# Design review of a minibinder against a Neoptera CUB domain-containing protein

The binder covered a patch of strands and neighbouring loops on a CUB domain-containing protein from Neoptera, a surface of exposed backbone, hydrophobic side chains and several basic residues.

Target sequence, possibly a single domain of the protein: MCDYQFLSSENAPSFGKFYSPRYPSTYPKNIRCSYRFRARYKERIRILFEEIALQKGDLSCLNRADLIRVYDGRSSSDPTIRVLCNEGNELEIFSTGPELYIEFVANSNTPGQGFKGKFQFESIKEKNTELQRSGRPQLSLSTETEPNVSETSKFN

Starting minibinder, 71 residues: QSNEVNFDNPIIEALYEILFAIQDFIEENEDELFAEAKKATGITEDEFDDAVQAFLDEGLKEIQELSKALQ

The two are predicted to dock like this:
Amino acid sequence: MCDYQFLSSENAPSFGKFYSPRYPSTYPKNIRCSYRFRARYKERIRILFEEIALQKGDLSCLNRADLIRVYDGRSSSDPTIRVLCNEGNELEIFSTGPELYIEFVANSNTPGQGFKGKFQFESIKEKNTELQRSGRPQLSLSTETEPNVSETSKFN
Amino acid sequence: QSNEVNFDNPIIEALYEILFAIQDFIEENEDELFAEAKKATGITEDEFDDAVQAFLDEGLKEIQELSKALQ
């Protein structure tokens, strides 16, 4: 079985990593994997595909048998954000709400190395808090961080 | 504590789905629910959001504790 579910909660890290089967070794043929992400109230999911190395070539994804499909919601019935194939790196995707679904289908005879990525559950409400914090004593929790940390991802 | 979850018990899975459905309902009807809460109590938007967050977080924690107790 190749089905994963990641849940944002108070007691767990707000970030993590996910991989194709056997990564960095070649993924199996004829496999389907699902990666489901569920965030807390007023959160969304940020995905960073650090490396994508599916079957080699440069054909359009319409003509590829090994595909990654990313949906904005809980299932393939929700809007498609991206369809990925071939090779790539450092591809960033955001959900609009608290759910994101990734499906990997490998039906080719020439599987590649696969993919690795990071995910981050992030708060939607962060933007105006920076102004309010700057108008009072520094909380010191940001003494080692720049004010712009809130605009960057927490992947690092 | 891992953010990866597996639903081994169908009762626990159903409880998670109920909690998620409650969250979805609140998010889909947020403006109306906040307007009613503000009219009744004078709550600010930040206070409303914090209360909803606390309620959902406590529900999740209780399901996680029950799941551990049933193993």

All structures and binding outcomes were in silico predictions from a model of the interface, not measurements.

At the start, the binder's N-terminal loop paired with a target strand, Asn3 and Val5 making backbone hydrogen bonds to target Leu7 and Gln5, respectively. Helix 1 crossed target Leu7 and Arg38, and both helices met at target Tyr41. Each mutant was compared with its parent, the best design up to that point.

## Phe20Trp, Glu30His and Glu65Asp

Mutating phenylalanine 20 to tryptophan, glutamate 30 to histidine and glutamate 65 to aspartate was predicted to be beneficial, and this mutant became the parent. In helix 1, the larger Trp20 ring still lay against target Leu7 and Arg38, while binder Gln23 gained hydrogen bonds to Arg38 and the Arg40 backbone. His30 gave up a hydrogen bond to target Tyr41 and a salt bridge to Lys42; position 65 had no stable contact either way. Better seating of helix 1 may have outweighed those losses.

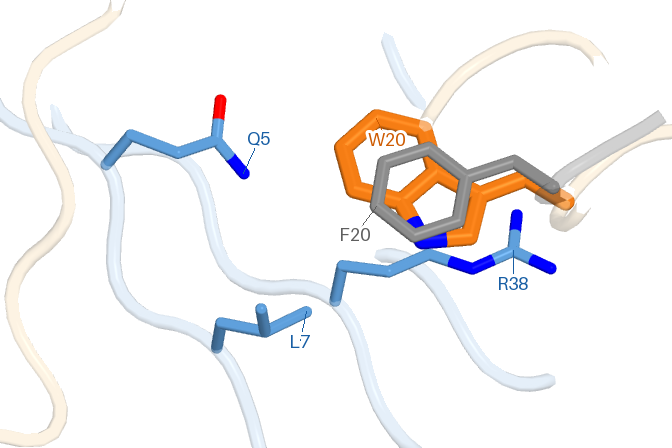
Phenylalanine 20 to tryptophan beside target Gln5, Leu7 and Arg38, with the old side chain gray, the new one orange and target residues blue. Dashes in these pictures mark polar contacts in a single prediction; only those that persist from model to model count as bonds in the text.

## Val5Arg, Glu27Lys and Asp57Val

Together, valine 5 to arginine, glutamate 27 to lysine and aspartate 57 to valine were predicted to be strongly deleterious. The mutant could not be placed reliably. In the parent, Val5 had paired with the target strand, Glu27 had contacted target Tyr41 and Lys42, and Asp57 had formed a salt bridge with target Arg40. Added positive charge plausibly suited this basic surface poorly.

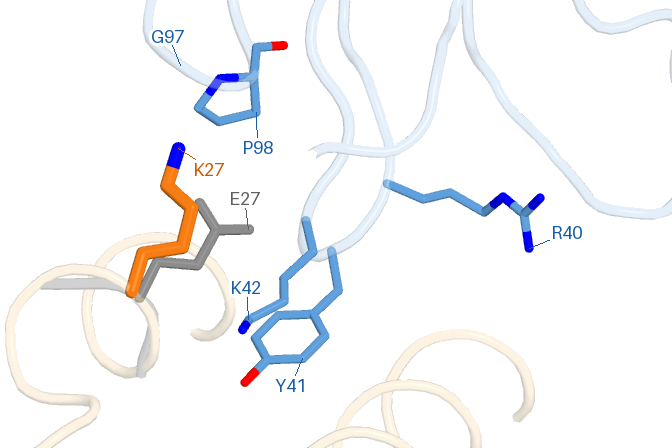
Glutamate 27 to lysine, overlaid on the parent's pose, near target Arg40, Tyr41 and Lys42.

## Val5Leu, Glu45Arg and Gln64Thr

The mutant with valine 5 to leucine, glutamate 45 to arginine and glutamine 64 to threonine was predicted to be severely deleterious. No dependable pose emerged. Glu45 had sat near the like-charged target Glu126 and Gln64 had only grazed target Ser9, so suspicion fell, without proof, on position 5, where β-branched valine suits an extended backbone.

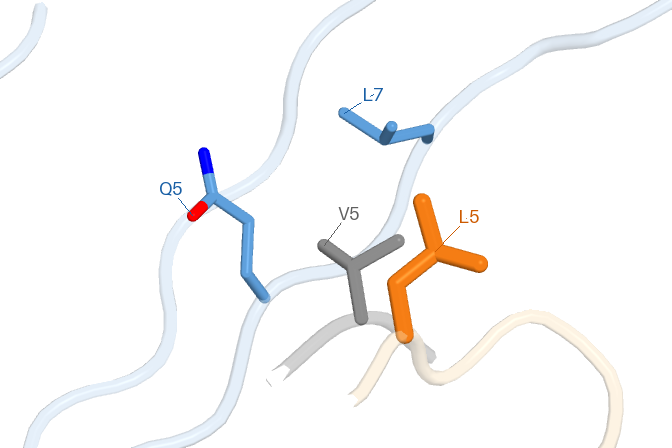
Valine 5 to leucine beside target Gln5 and Leu7.

## Glu4Met, Val5Gly and Leu60Ala

Changing glutamate 4 to methionine, valine 5 to glycine and leucine 60 to alanine was predicted to be deleterious. The pose shifted, with position 4 moving from target Phe6 to Leu7, and neither Gly5 nor Ala60 held a contact. Binder Asn3 lost its hydrogen bonds to target Leu7 and Pro13, suggesting a loosened strand pairing, perhaps through glycine's flexibility.

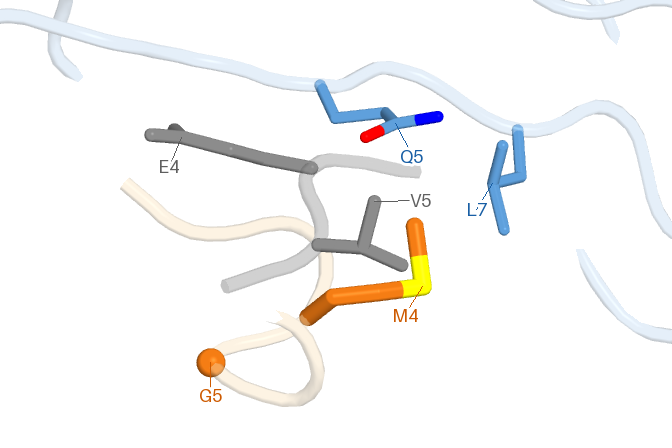
Glutamate 4 to methionine and valine 5 to glycine near target Gln5 and Leu7, with the parent overlaid on the new pose.

## His30Arg, Asp49Leu and Asp57Glu

Histidine 30 to arginine, aspartate 49 to leucine and aspartate 57 to glutamate were predicted to be highly deleterious in combination. The binder's placement became uncertain. Leucine could not reproduce the hydrogen bond to target Tyr41 or salt bridge to Lys42 that Asp49 had made from helix 2. That was a plausible cause, although lengthening residue 57 might also have disturbed its pairing with target Arg40.

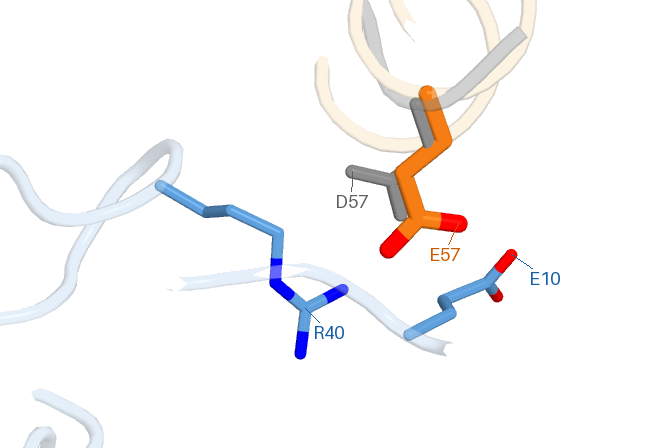
Aspartate 57 to glutamate, overlaid on the parent's pose, near target Glu10 and Arg40.

## Glu4Phe, Asp24Asn and Gln53Ala

For glutamate 4 to phenylalanine, aspartate 24 to asparagine and glutamine 53 to alanine, the predicted effect was strongly deleterious. Position 4 moved from target Phe6 to Tyr4, while position 53 remained marginal. Uncharged Asn24 exchanged a salt bridge with target Arg38 for a hydrogen bond to Glu99. Binder Trp20 and Gln23 also lost hydrogen bonds to Arg38, and a new salt bridge from binder Glu17 apparently did not compensate.

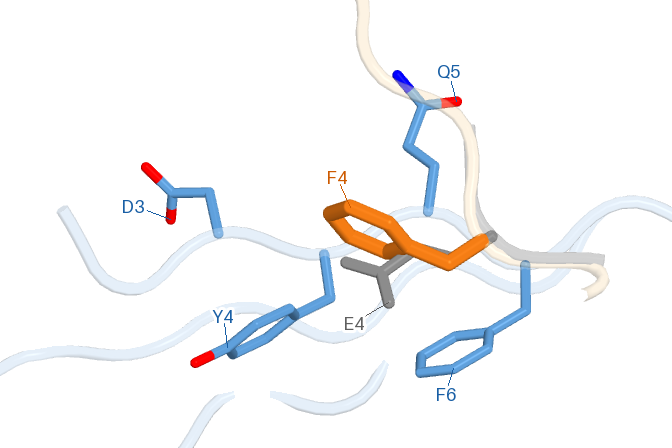
Glutamate 4 to phenylalanine beside target Tyr4, Gln5 and Phe6.

## Glu4Lys, Phe48Leu and Leu56Ala

Combining glutamate 4 to lysine, phenylalanine 48 to leucine and leucine 56 to alanine was predicted to be severely deleterious. No reliable complex was obtained. Glu4 had rested on target Phe6 and Leu56 on target Tyr41, which Phe48 only brushed. Smaller side chains in helix 2 may have weakened both the seat for that tyrosine and the binder's own packing.

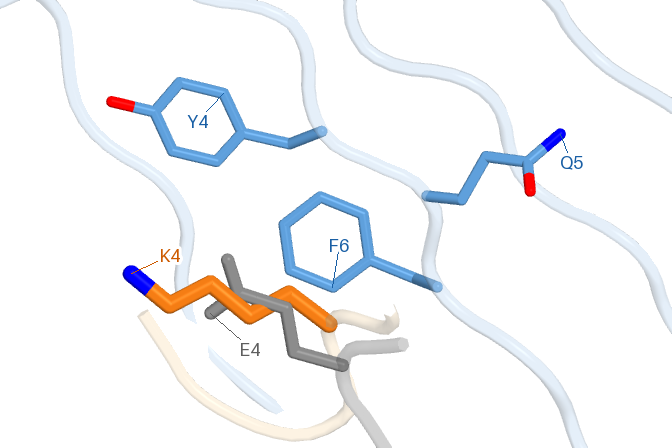
Glutamate 4 to lysine beside target Tyr4, Gln5 and Phe6.

## Phe7Met, Ala14Thr and Leu60Gln

Phenylalanine 7 to methionine, alanine 14 to threonine and leucine 60 to glutamine were jointly predicted to be beneficial, and all were carried forward. Met7 kept the contact with target Gln5, and position 14 still had no steady partner. Where Leu60 had rested on target Ser9, Gln60 lay against Leu7 and hydrogen-bonded to the Ser8 backbone. Satisfying exposed backbone with an amide was a reasonable explanation, though this mutation was not tested alone.

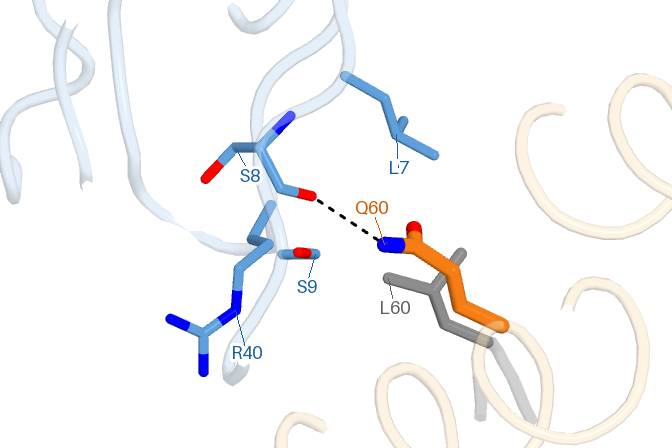
Leucine 60 to glutamine near target Leu7, Ser8 and Ser9.

## Ser2Trp, Glu45Trp and Gln53Phe

Mutating serine 2 to tryptophan, glutamate 45 to tryptophan and glutamine 53 to phenylalanine was predicted to be highly deleterious. Phe53 contacted target Arg40 as well as Tyr41, but both tryptophans merely skimmed the surface, and position 45 lost its salt bridge to target Lys127. Binder Glu4 and Val5 also lost packing against the target strand, so bulk at position 2 may have unsettled the loop.

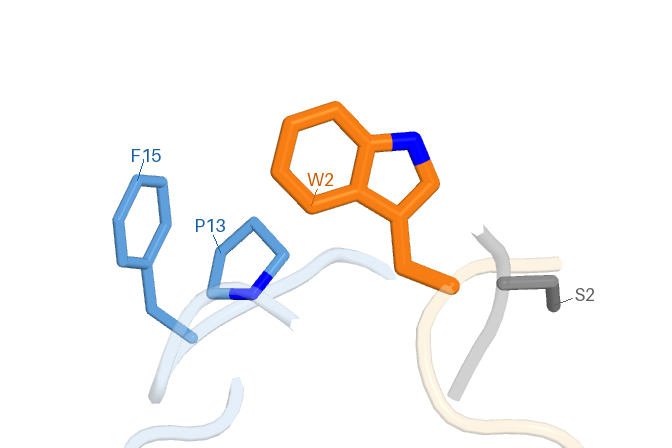
Serine 2 to tryptophan near target Pro13 and Phe15.

## Trp20Phe

Reverting tryptophan 20 to phenylalanine was predicted to be strongly deleterious. The smaller ring still met target Leu7 and Arg38, but the backbone hydrogen bond to Arg38 disappeared and contacts in the binder's N-terminal loop rearranged. This single mutation supported a role for tryptophan in the earlier gain. Since Phe20 had made that bond in the starting design, the advantage probably lay in the indole's overall fit.

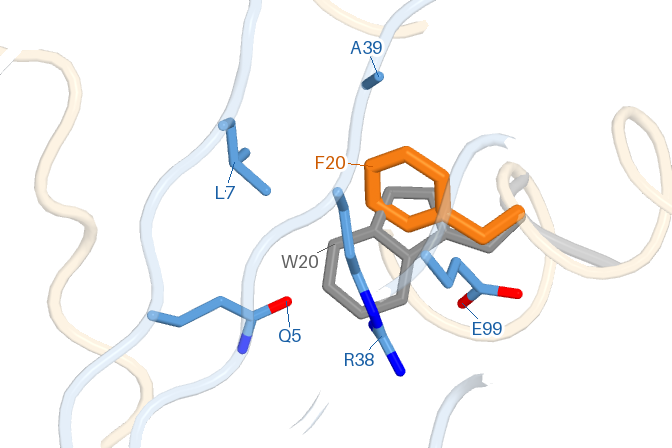
Tryptophan 20 to phenylalanine near target Leu7 and Arg38, with the parent overlaid on the new pose.

## Glu4Trp, Val52Trp and Gln53Trp

The prediction for glutamate 4, valine 52 and glutamine 53, each changed to tryptophan, was severely deleterious. The mutant had no trustworthy pose. Glu4 had lain against target Tyr4 and Phe6, and Val52 and Gln53 against target Tyr41. Large rings probably overcrowded these already occupied sites.

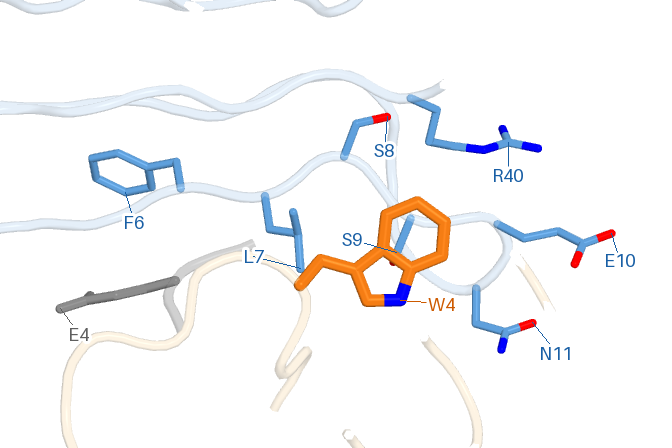
Glutamate 4 to tryptophan, overlaid on the parent's pose, near target Phe6, Leu7 and Ser8.

## Gln23Asn

On its own, glutamine 23 to asparagine was predicted to be strongly deleterious. From helix 1, Gln23 had hydrogen-bonded to target Arg38 and the backbones of Ala39 and Arg40. Asn23 kept only the Ala39 bond and the packing against Tyr41, while binder Trp20 and Asp24 lost their polar links to Arg38. With the same amide on a chain one methylene shorter, reach appeared to be decisive.

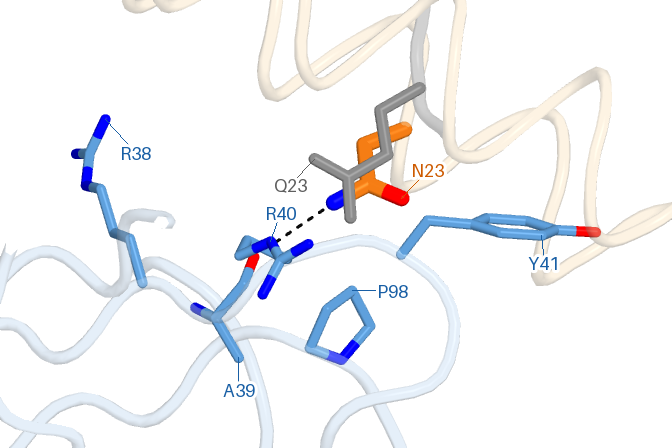
Glutamine 23 to asparagine beside target Arg38, Ala39, Arg40 and Tyr41.

## Glu27Asp, Glu45Lys and Gln60Met

Glutamate 27 to aspartate, glutamate 45 to lysine and glutamine 60 to methionine made a mutant predicted to be highly deleterious. Its position on the target was unresolved. The mutations shortened a side chain bonded to the target Lys42 backbone, reversed a charge paired with target Lys127, and removed the amide near target Ser8. Any of these could have contributed.

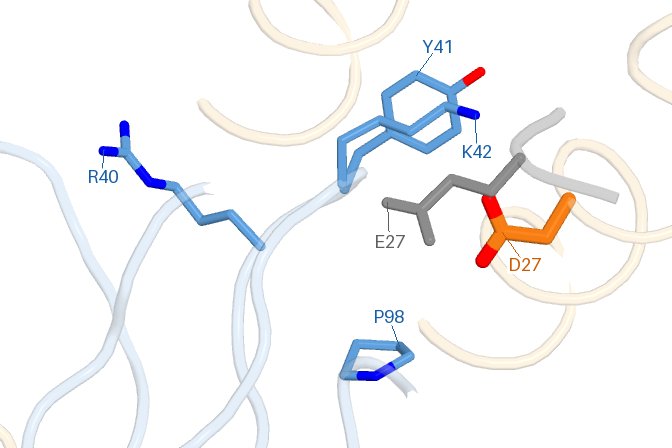
Glutamate 27 to aspartate near target Arg40, Tyr41 and Lys42.

## Ser2Pro

Serine 2 to proline was predicted to be beneficial, giving a new parent. Serine had hardly reached target Ala12, whereas proline sat against Pro13. Binder Gln1 gained packing on target Phe6 and a hydrogen bond to the Lys17 backbone, and binder Asn3 bonded to the target Phe15 backbone, though it lost some other contacts. Proline's rigidity may have organized the terminus.

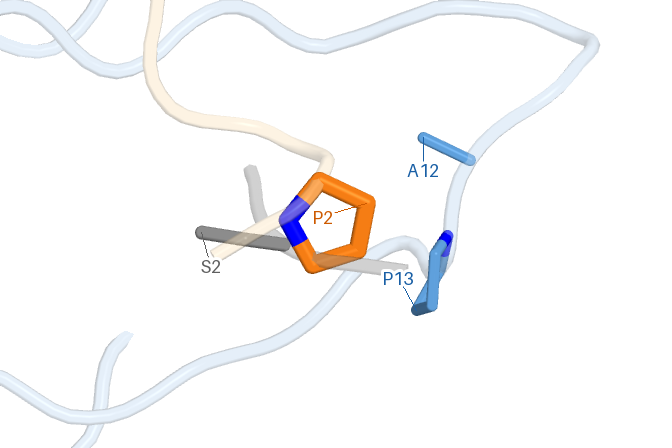
Serine 2 to proline beside target Ala12 and Pro13.

## Gln1Asn, Asn3His and Asp50Lys

Taken together, glutamine 1 to asparagine, asparagine 3 to histidine and aspartate 50 to lysine were predicted to be deleterious. The contacts explained little: Asn1 and His3 preserved the old interactions, His3 added packing on target Phe6 and Pro13, and position 50 had no stable contact. Binder Pro2 did lose its hold on Pro13, possibly displaced by the histidine ring.

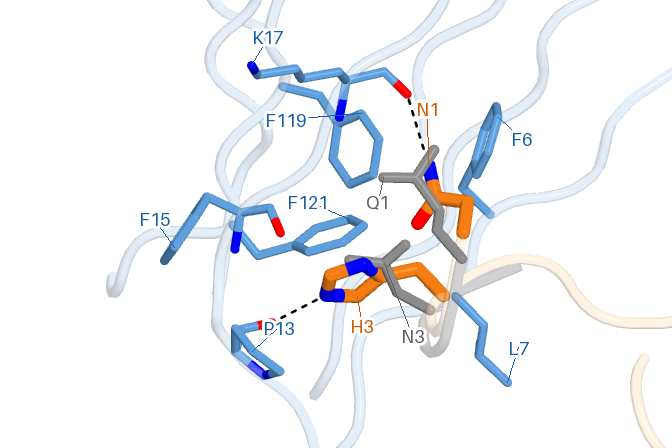
Asparagine 3 to histidine and glutamine 1 to asparagine near target Phe6, Pro13 and Lys17.

## Gln1Asn

Alone, glutamine 1 to asparagine was predicted to be neutral, and the parent was retained. The shorter residue still touched target Phe6 and bonded to the Lys17 backbone. The preceding loss therefore probably involved His3, Lys50 or both.

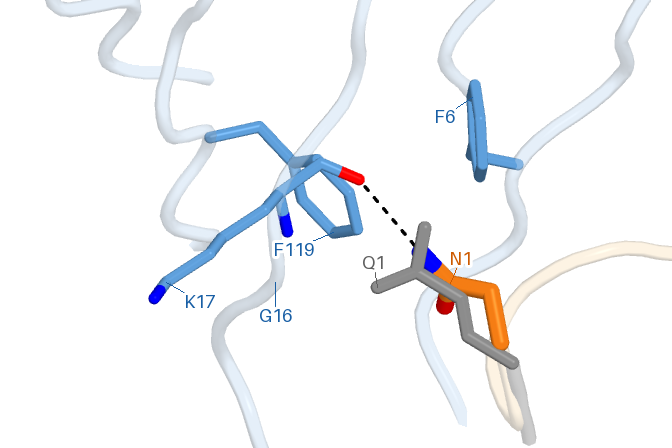
Glutamine 1 to asparagine beside target Phe6, Gly16 and Lys17.

## Gln1Lys, Gln23Phe and Asp24Gly

Changing glutamine 1 to lysine, glutamine 23 to phenylalanine and aspartate 24 to glycine was predicted to be severely deleterious. No convincing pose was found. Phenylalanine lacked the amide suited to the target's Arg38 to Arg40 segment, while glycine removed salt bridges to target Arg38 and Arg74 and may have destabilized helix 1. Any contribution from Lys1 could not be separated.

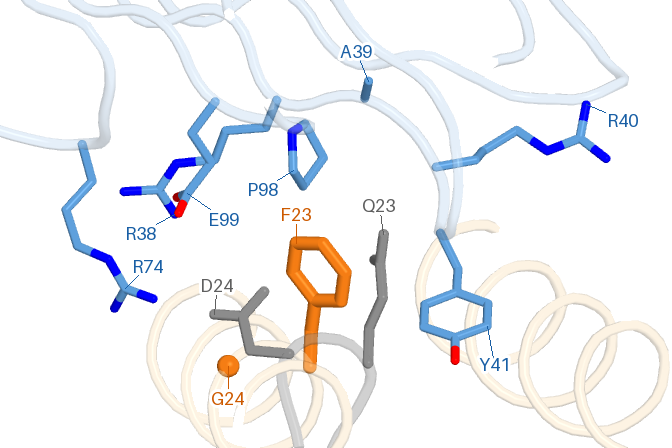
Glutamine 23 to phenylalanine and aspartate 24 to glycine near target Arg38, Arg40 and Arg74.

## The final design and what the predictions favored

The best design was the serine 2 to proline mutant, which also carried Met7, Thr14, Trp20, His30, Gln60 and Asp65. It was predicted to bind far better than the start, with a confidently modelled interface.

Final sequence: QPNEVNMDNPIIETLYEILWAIQDFIEENHDELFAEAKKATGITEDEFDDAVQAFLDEGQKEIQDLSKALQ

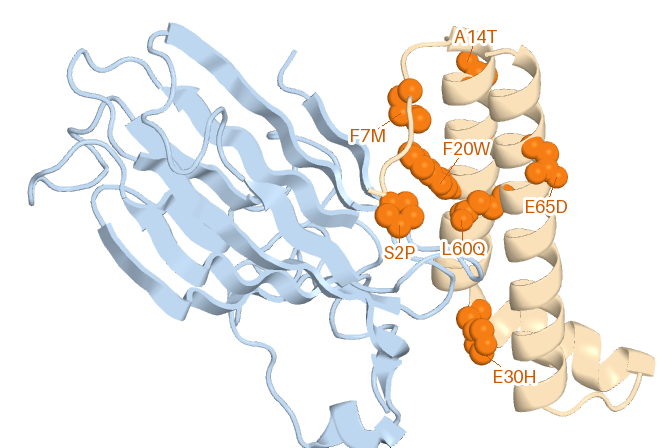
The final complex, with the target pale blue, the binder pale orange and side chains that differ from the start as orange spheres.

Along the target strand from Gln5 to Leu7, the predictions favored backbone pairing through binder Asn3 and Val5, preceded by a compact, rigid Pro2. Either amide served at position 1. Every mutant that replaced Glu4 or Val5 fared worse, though always alongside other mutations.

The clearest preferences lay near target Arg38: a large indole at binder position 20 and a long amide at 23, each supported by a single mutation. Combined mutations suggested keeping binder acids at 24, 27, 49 and 57 facing the basic patch, and glutamine at 60 beside the target Ser8 backbone.

Around target Tyr41, the predictions favored the existing cradle of binder Ile26, Val52, Gln53 and Leu56. They argued against crowding it with aromatics or trimming it to alanine, and against shortening Gln23, loosening the N-terminal loop or replacing interface acids with basic or hydrophobic residues.